# Tuning a nanobody against phage regulatory protein CII

How does a binder grip a surface that is rich in charge and offers only small greasy patches? This site on phage regulatory protein CII (CP76), from Candidatus Kentron sp. LFY, mixes acidic and basic side chains with a few nonpolar ones across helices and loops. Whatever covers it must supply polar partners to replace the water it displaces.

The target, possibly one domain of the full protein: MDKLWVAIHETARKYRGGTKNKGGIHAMALAMSVHPGTFRNKVDPSCPNHIPNINEIRAMMLMSGDCRILHALASDVNHACFPLPNIRFPSDTDLIEAWASWQGEVAETVQQVKRAIAERCITQAEIRDIDQELQKDFAHGMAMLEVLKGMAEPPEEE

The starting nanobody: EVQLVESGGGLVQAGGSLRLSCAASGFYYDPDAEYWYRQAPGKEREWVAAIYRKGKTIYADSVKGRFTISRDNSKNTVYLQMNSLKPEDTAVYYCNVFYDGADGYDEDYWGQGTQVTVSS

A model of the two together, with the target as the first chain:
Amino acid sequence: MDKLWVAIHETARKYRGGTKNKGGIHAMALAMSVHPGTFRNKVDPSCPNHIPNINEIRAMMLMSGDCRILHALASDVNHACFPLPNIRFPSDTDLIEAWASWQGEVAETVQQVKRAIAERCITQAEIRDIDQELQKDFAHGMAMLEVLKGMAEPPEEE
Amino acid sequence: EVQLVESGGGLVQAGGSLRLSCAASGFYYDPDAEYWYRQAPGKEREWVAAIYRKGKTIYADSVKGRFTISRDNSKNTVYLQMNSLKPEDTAVYYCNVFYDGADGYDEDYWGQGTQVTVSS
Repeated sequence: MDKLWVAIHETARKYRGGTKNKGGIHAMALAMSVHPGTFRNKVDPSCPNHIPNINEIRAMMLMSGDCRILHALASDVNHACFPLPNIRFPSDTDLIEAWASWQGEVAETVQQVKRAIAERCITQAEIRDIDQELQKDFAHGMAMLEVLKGMAEPPEEE
Repeated sequence: EVQLVESGGGLVQAGGSLRLSCAASGFYYDPDAEYWYRQAPGKEREWVAAIYRKGKTIYADSVKGRFTISRDNSKNTVYLQMNSLKPEDTAVYYCNVFYDGADGYDEDYWGQGTQVTVSS
């Protein structure tokens, strides 16, 4: 729960690169057409009775391109998430390339785990690196699935 | 304009304690959030502790239970009490303050950093 609140606050305060680019919480509130004072309370972890609704959370992620809120929420419920590939008009060549790329990422994950185990003392930094590599691994696997979906016939109407 | 000065860093043996201070000076000081970040050589700067406007504190998993952030508004100072220090805590520690500016724009200030070195 705490990590979700931090993610919400960080998404807002770093919006458009933060204060150096006239971004931040105030700028995000204006872009969302909400009162800046109200929005500041909604993204403040110390104001638990003021929370963004689900539409506001969705808008924050879409407008910023920062999905740390989604990752934090997924983690709270023992799930993981990763970005979907943007594949348009896939071909048989795209399938072979997607499959090869996925196997390559799996190999990289294995190498990172081997290095961490070889040290006999797995650090938090190594766990974060493995986590990131696994997310790439899963994203590449989903890329192969998206290629296959594009090759499939449309589903029948019920 | 807000200026931040960190102090209290130094060399300490593993298992020891240090207390970092971040003193703020300036005309207005009403933070939405105050953070401690750290950066080890060759690593990305990482967040370790936060204290928010109404006093809620949140910690990174790597320091939870060992570090305590606190604020003394009468002195415009934020503290980081670091106990049970480990060599992996070795880094430059940065204070960061974020608040709603007088003209409605957010303000974000960083200190210059203080070195903490934990020897085994």

All structures here are computed, and every effect on binding is judged from a model's assessment of the interface, with nothing measured. Residues are numbered sequentially along each chain, not by an antibody scheme. Each variant makes its swaps in the nanobody and is compared with the incumbent, the best design so far.

## I58→L + G104→N

In CDR2, I58 rests against target D2 and V6, while G104 in CDR3 grazes target H26. What follows from rebranching one side chain and adding another?

Predicted affinity decreases sharply, and the starting design stays. The model cannot place this variant reliably. Asparagine may crowd a turn that needs glycine, but the two swaps cannot be separated here.

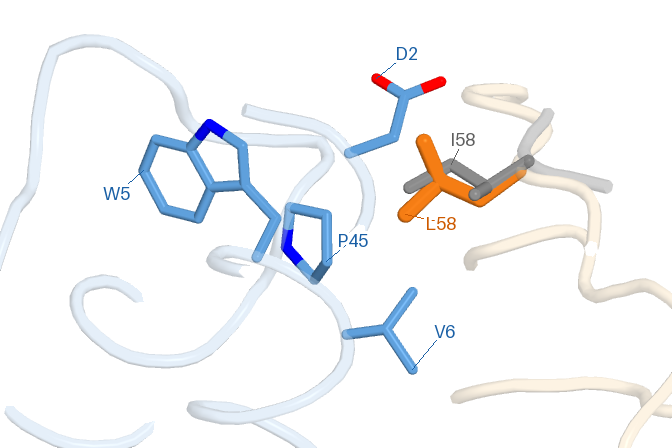
Position 58 in I58→L near target D2, W5, V6 and P45, with the old side chain gray, the new one orange and target residues blue. Throughout, dashed lines are the polar contacts of just the one model drawn; the discussion ignores those that don't recur across predictions.

## I58→K

The nanobody's I58 touches both an acid, target D2, and a nonpolar residue, target V6. How does a positive charge fare between them?

Computed binding goes down steeply, leaving no trustworthy pose. Lysine could in principle pair with D2, but binder K56 already does so, and a charge is probably poor cover for V6.

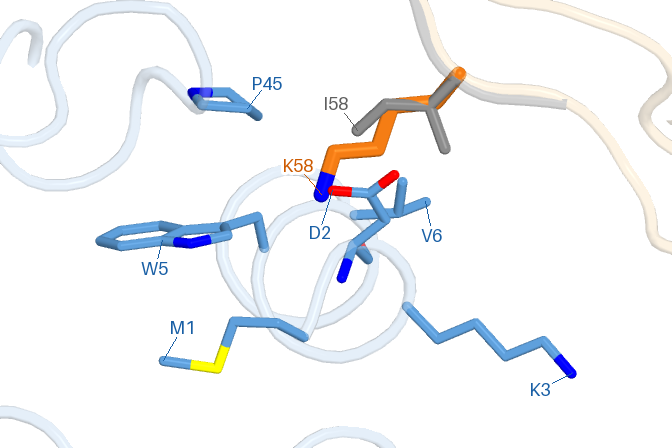
I58→K overlaid on the incumbent's pose, near target D2, K3, V6 and P45.

## N96→W

N96 in CDR3 hydrogen-bonds to target R13. Aromatic rings can stack on arginine, so what does tryptophan do here?

The swap is expected to hurt badly, and the binding mode becomes uncertain. Tryptophan lacks asparagine's accepting oxygen and may be too large for a spot where other binder side chains already surround R13.

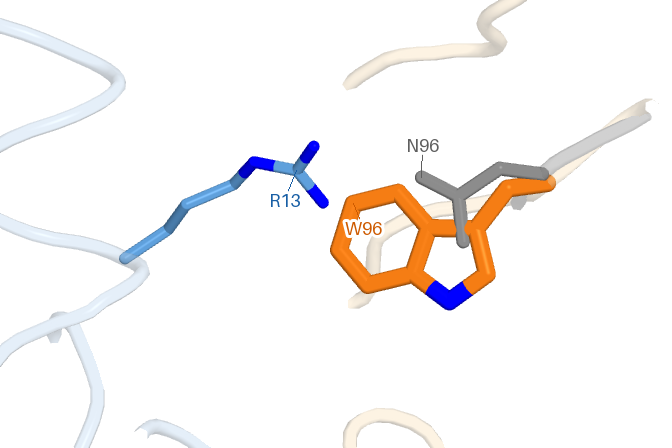
N96→W overlaid on the incumbent's pose, beside target R13.

## G104→K + Y105→E

In CDR3, G104 brushes target H26 and Y105 lies against target K22. What happens when both become charged?

Predicted affinity decreases greatly, with no dependable pose. Glutamate might complement K22, but it gives up the ring, and the new lysine approaches an already basic region. Either could be responsible, as could losing glycine's flexibility.

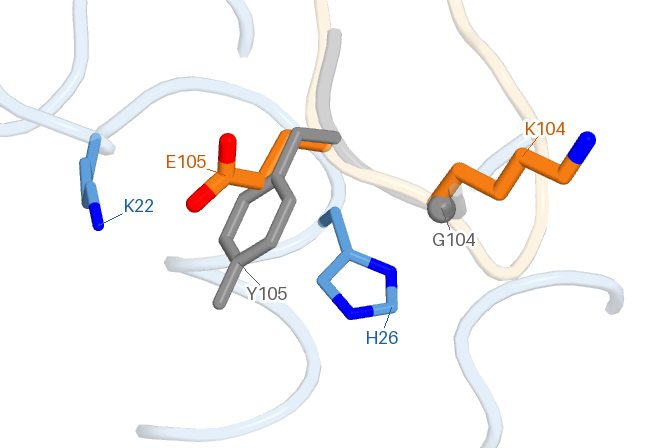
G104→K + Y105→E with target K22 and H26.

## D32→P + G55→Q

D32 in CDR1 forms a salt bridge with target R40, whereas G55 in CDR2 has no lasting target contact. How do these loops respond to proline and glutamine?

Computed binding goes far down, and the model settles on no clear arrangement. Proline cannot keep the salt bridge, and both swaps restrict the backbone, so lost charge pairing and distorted loops are both plausible causes.

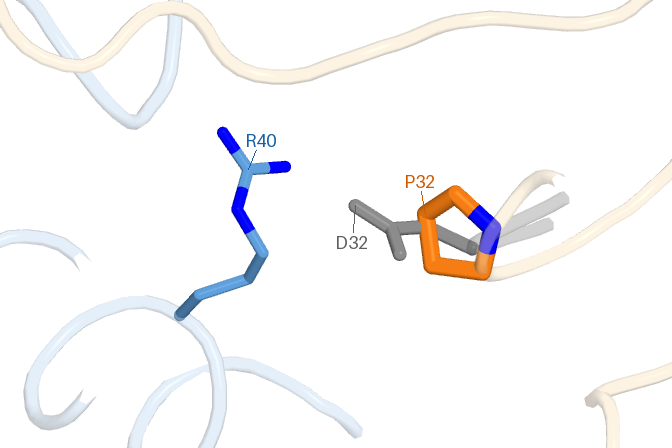
D32→P overlaid on the incumbent's pose, beside target R40.

## Y52→Q + I58→F

Within CDR2, Y52 presses on target H9 and P45, and I58 on target D2 and V6. What comes of removing a ring at one position and adding one at the other?

This pair is expected to hurt severely, and no credible pose emerges. Glutamine may cover too little while phenylalanine takes too much room, though neither is tested alone.

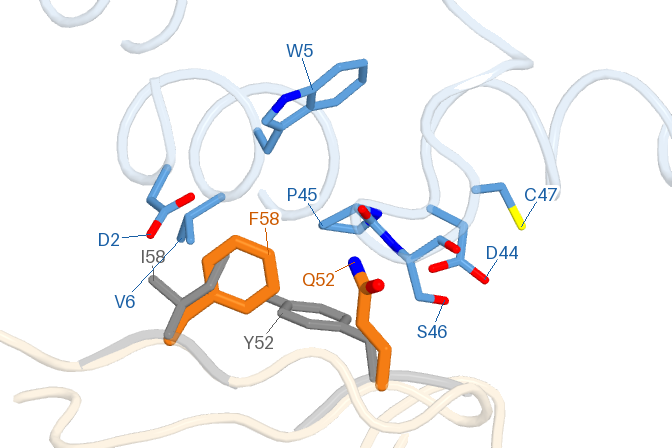
Y52→Q + I58→F overlaid on the incumbent's pose, near target D2, V6, P45 and S46.

## F98→Y

F98 in CDR3 sits against target R13 and I25. What difference does a hydroxyl make?

Predicted affinity increases, and this variant becomes the incumbent. Y98 keeps the ring contacts and adds a hydrogen bond to the backbone of target I25. Nearby, binder D106 loses its bond to that backbone, and binder D100 leaves its salt bridge with target R40 to lie against I25. The likely benefit is a polar anchor gained without sacrificing packing, although the rearrangement may also contribute.

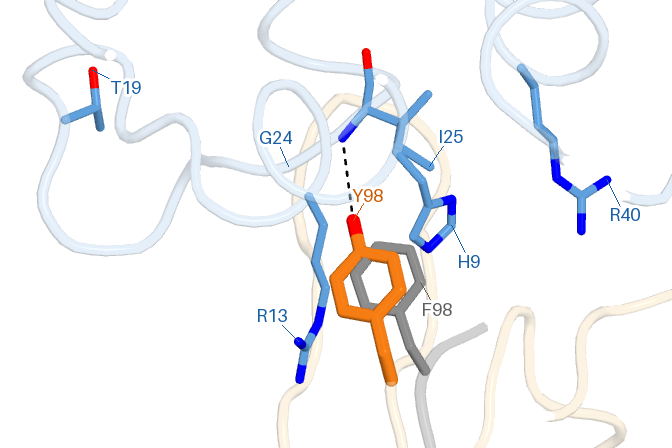
F98→Y among target H9, R13, T19, I25 and R40.

## Y52→W + D108→Y

Binder Y52 covers target H9 and P45, and D108 in CDR3 makes a salt bridge with target R13. What does more aromatic surface do at these positions?

Computed binding goes down heavily, so the incumbent, with Y98 as its only change, stays. There is no reliable pose to inspect. Tryptophan may overfill its place, and tyrosine removes a charge partner for R13.

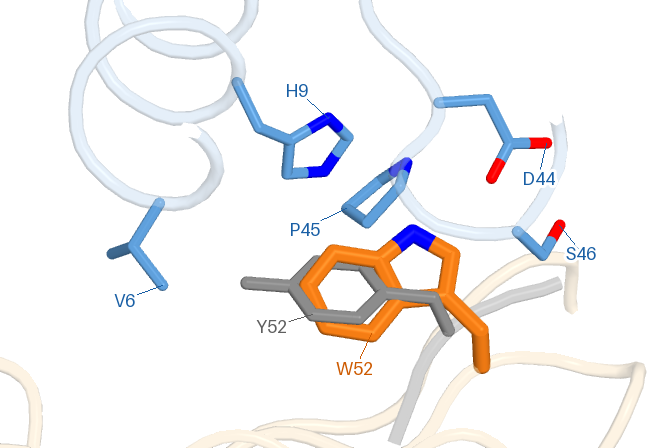
Position 52 in Y52→W, with target V6, H9, D44, P45 and S46.

## K54→Q + N96→Q

K54 in CDR2 touches target S46 and C47 and hydrogen-bonds to S46 through its backbone. Binder N96 bonds to target R13. How do two glutamines compare?

Predicted affinity decreases drastically, and the variant's placement is unresolved. Glutamine keeps asparagine's amide but holds it one carbon farther out, which might spoil the fit to R13. The lysine swap could also be involved.

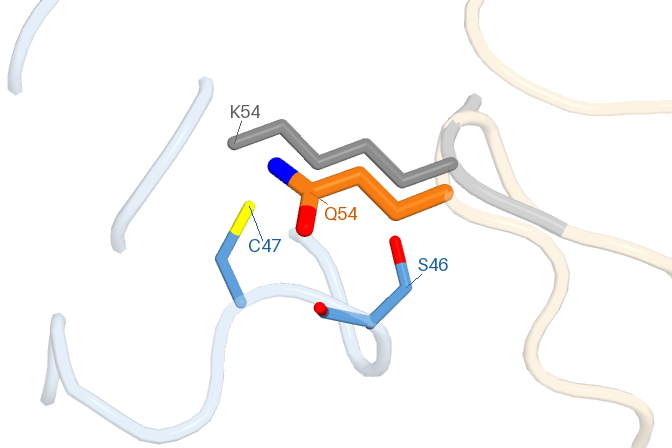
Position 54 in K54→Q, beside target S46 and C47.

## I58→L

In the incumbent, I58 contacts target D2, V6 and P45. What does leucine do when it is the only swap?

Computed binding stays about level, and the incumbent is kept. L58 covers the same residues, as suits an aliphatic side chain of equal size. This casts suspicion on G104→N in the earlier pairing, although that variant also lacked Y98.

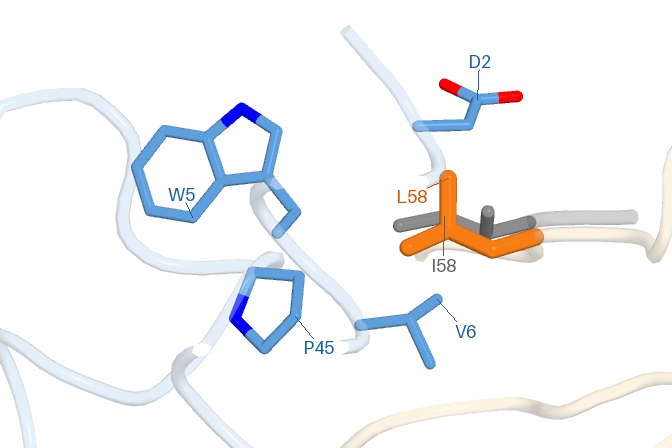
I58→L with target D2, W5, V6 and P45.

## R53→F

R53 in CDR2 forms a salt bridge with target D44 and a hydrogen bond with target N41, but also lies against the like charge of target R40. How does a neutral ring trade off these interactions?

The swap is expected to hurt and is dropped. F53 only skims target R40, D44 and S46. Losing the bonds to D44 and N41 apparently outweighs any relief from repulsion.

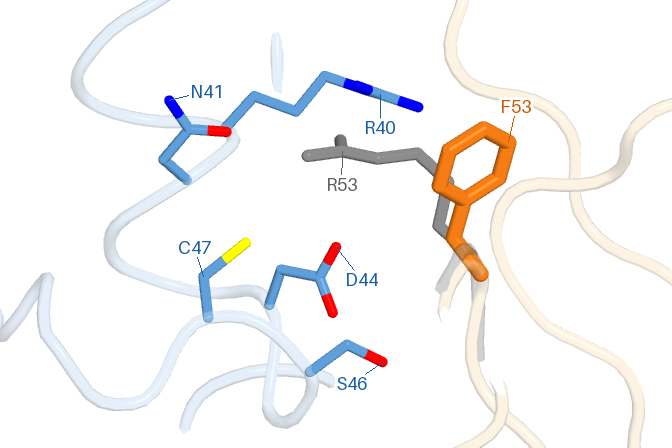
R53→F near target R40, N41, D44, S46 and C47.

## N96→T + Y105→S

Binder N96 bonds to target R13, and binder Y105 now leans on target N21 and K22. What happens with small hydroxyl side chains at both?

Computed binding goes down. Neither new residue holds a steady target contact, and the neighboring binder residues G104 and D106 let go of target G23, with D106 also losing target R16. Both replacements seem too short, though their shares of the loss are unknown.

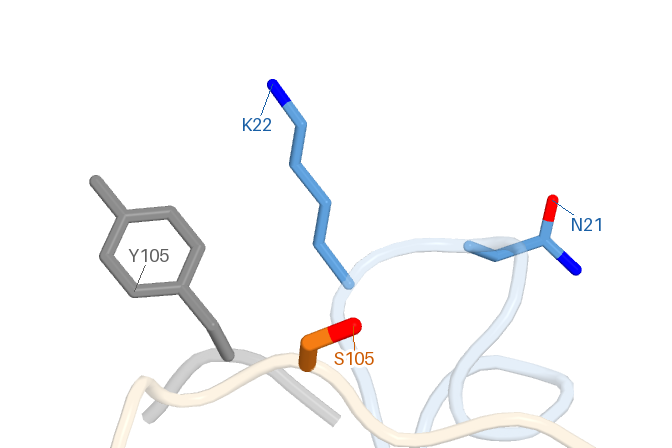
Position 105 in Y105→S, beside target N21 and K22.

## R53→D + D106→W

Binder R53 pairs with target D44 and N41, close to target R40. D106 in CDR3 pairs with target R16 and lies on target G23 and G24. What results from reversing one charge and replacing the other with a ring?

Predicted affinity decreases steeply, with no convincing pose. Aspartate at 53 could attract R40 but would face the acidic D44, while tryptophan at 106 exchanges a salt bridge for bulk. Either might undo the fit.

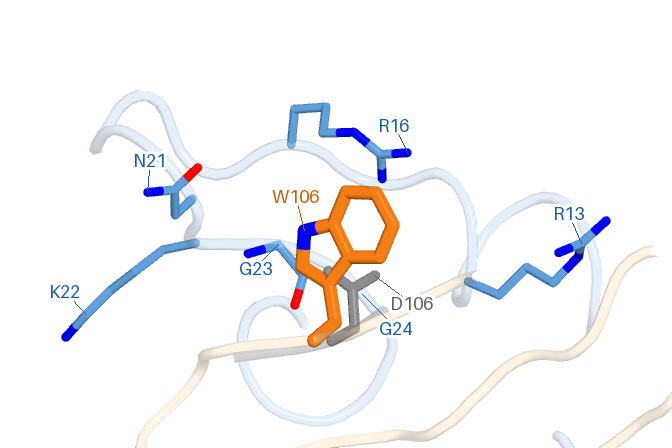
Position 106 in D106→W, near target R13, R16, K22, G23 and G24.

## K54→L + D100→N

Binder K54 touches target S46 and C47. D100 in CDR3 lies against target I25 and H26 and bonds to the H26 backbone. How much do these two charges matter?

Predicted affinity is essentially unchanged, and neither swap is carried forward. L54 retains the backbone bond to S46, which needs no particular side chain. N100 merely grazes target R40, while binder Y35 and Y37 gain bonds to target R13 and E10, respectively. Neither charge looks essential, though gains may be masking losses.

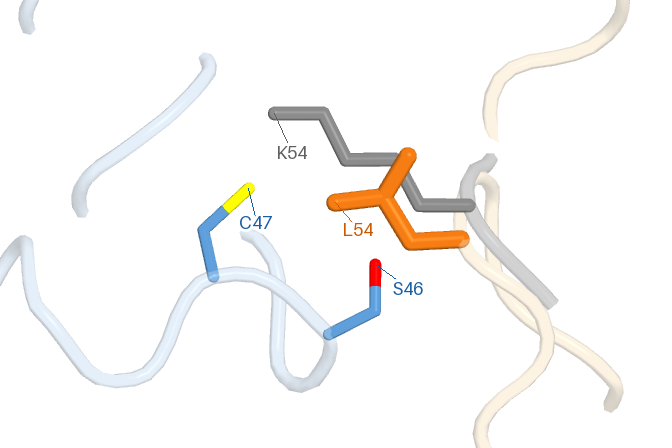
Position 54 in K54→L, beside target S46 and C47.

## Y52→K

The ring of binder Y52 rests on target H9 and P45, not far from target D44. How does lysine behave there?

Computed binding goes down dramatically, and the model finds no dependable placement. A flexible, charged chain is probably a poor substitute for a flat ring against histidine and proline.

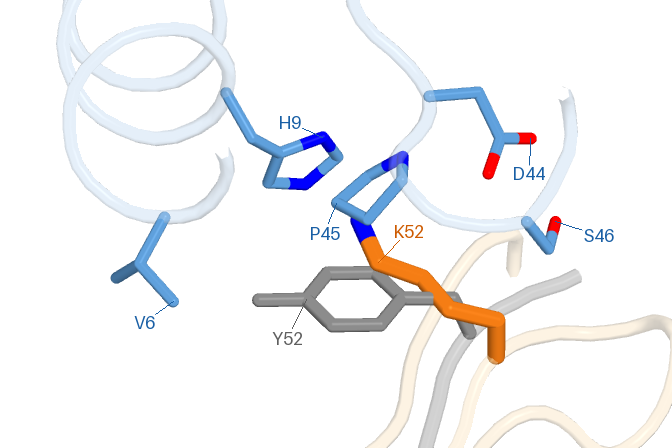
Y52→K overlaid on the incumbent's pose, near target V6, H9, D44, P45 and S46.

## D30→P + D100→Y

D30 in CDR1 makes no sustained target contact, while binder D100 touches target I25 and H26. What comes of replacing these acids with proline and tyrosine?

Predicted affinity increases, and this variant takes over as the incumbent. Y100 spreads across target I25, H26, P36 and R40, hydrogen-bonding to H26 and the P36 backbone. P30 still makes no steady contact, and binder D106 loses its salt bridge with target R16. The tyrosine's broader reach is the likelier explanation, but proline may help by stiffening CDR1, and neither swap is tested alone.

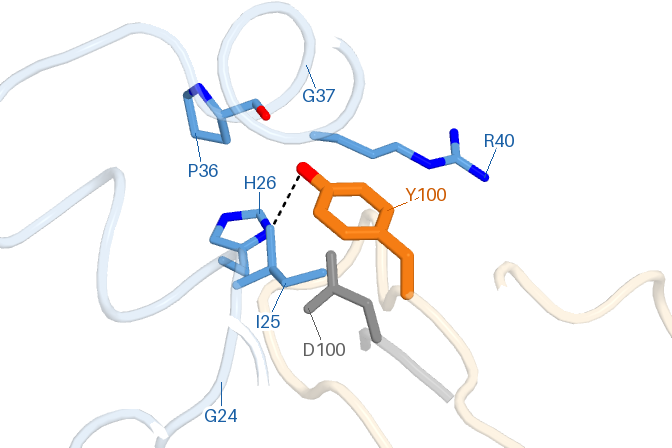
Position 100 in D100→Y, among target I25, H26, P36, G37 and R40.

## The resulting design

The best design overall carries D30→P + F98→Y + D100→Y. Its computed binding is far above that of the start, although the modelled interface is only moderately confident.

Its sequence: EVQLVESGGGLVQAGGSLRLSCAASGFYYPPDAEYWYRQAPGKEREWVAAIYRKGKTIYADSVKGRFTISRDNSKNTVYLQMNSLKPEDTAVYYCNVYYYGADGYDEDYWGQGTQVTVSS

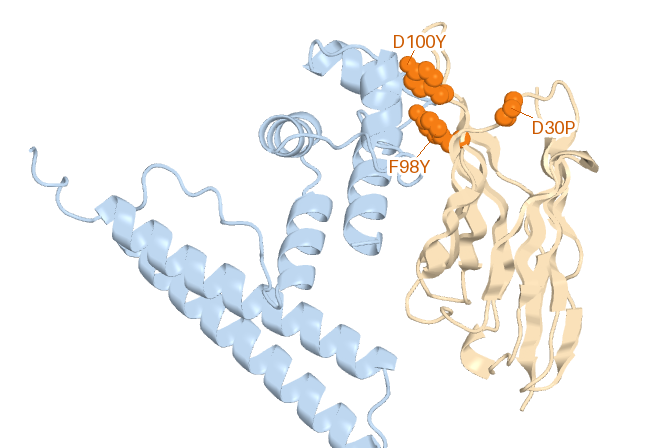
The whole final complex, with the target pale blue, the nanobody pale orange and side chains that differ from the start as orange spheres.

## What this target wants from a binder

The predictions favor rings with polar tips around target I25 and H26. Tyrosine at binder 98, and probably at 100, combines packing with hydrogen bonds to the target backbone. Target R13 is held by binder Y35, Y37, N96 and Y98, and every variant that replaces N96 fares worse, which argues for keeping its short amide.

In CDR2, the models prefer tyrosine at 52 against target H9 and P45, arginine at 53 for target N41 and D44, and isoleucine or leucine at 58 over target V6. Position 54 appears more forgiving, since it bonds through its backbone. Binder D32, K56 and D61 supply opposite charges for target R40, D2 and K3.

The predictions discourage lysine at 52 or 58, tryptophan at 96 and phenylalanine at 53. They also suggest caution in replacing binder D32, G55, G104, Y105, D106 or D108, though that evidence comes only from paired swaps.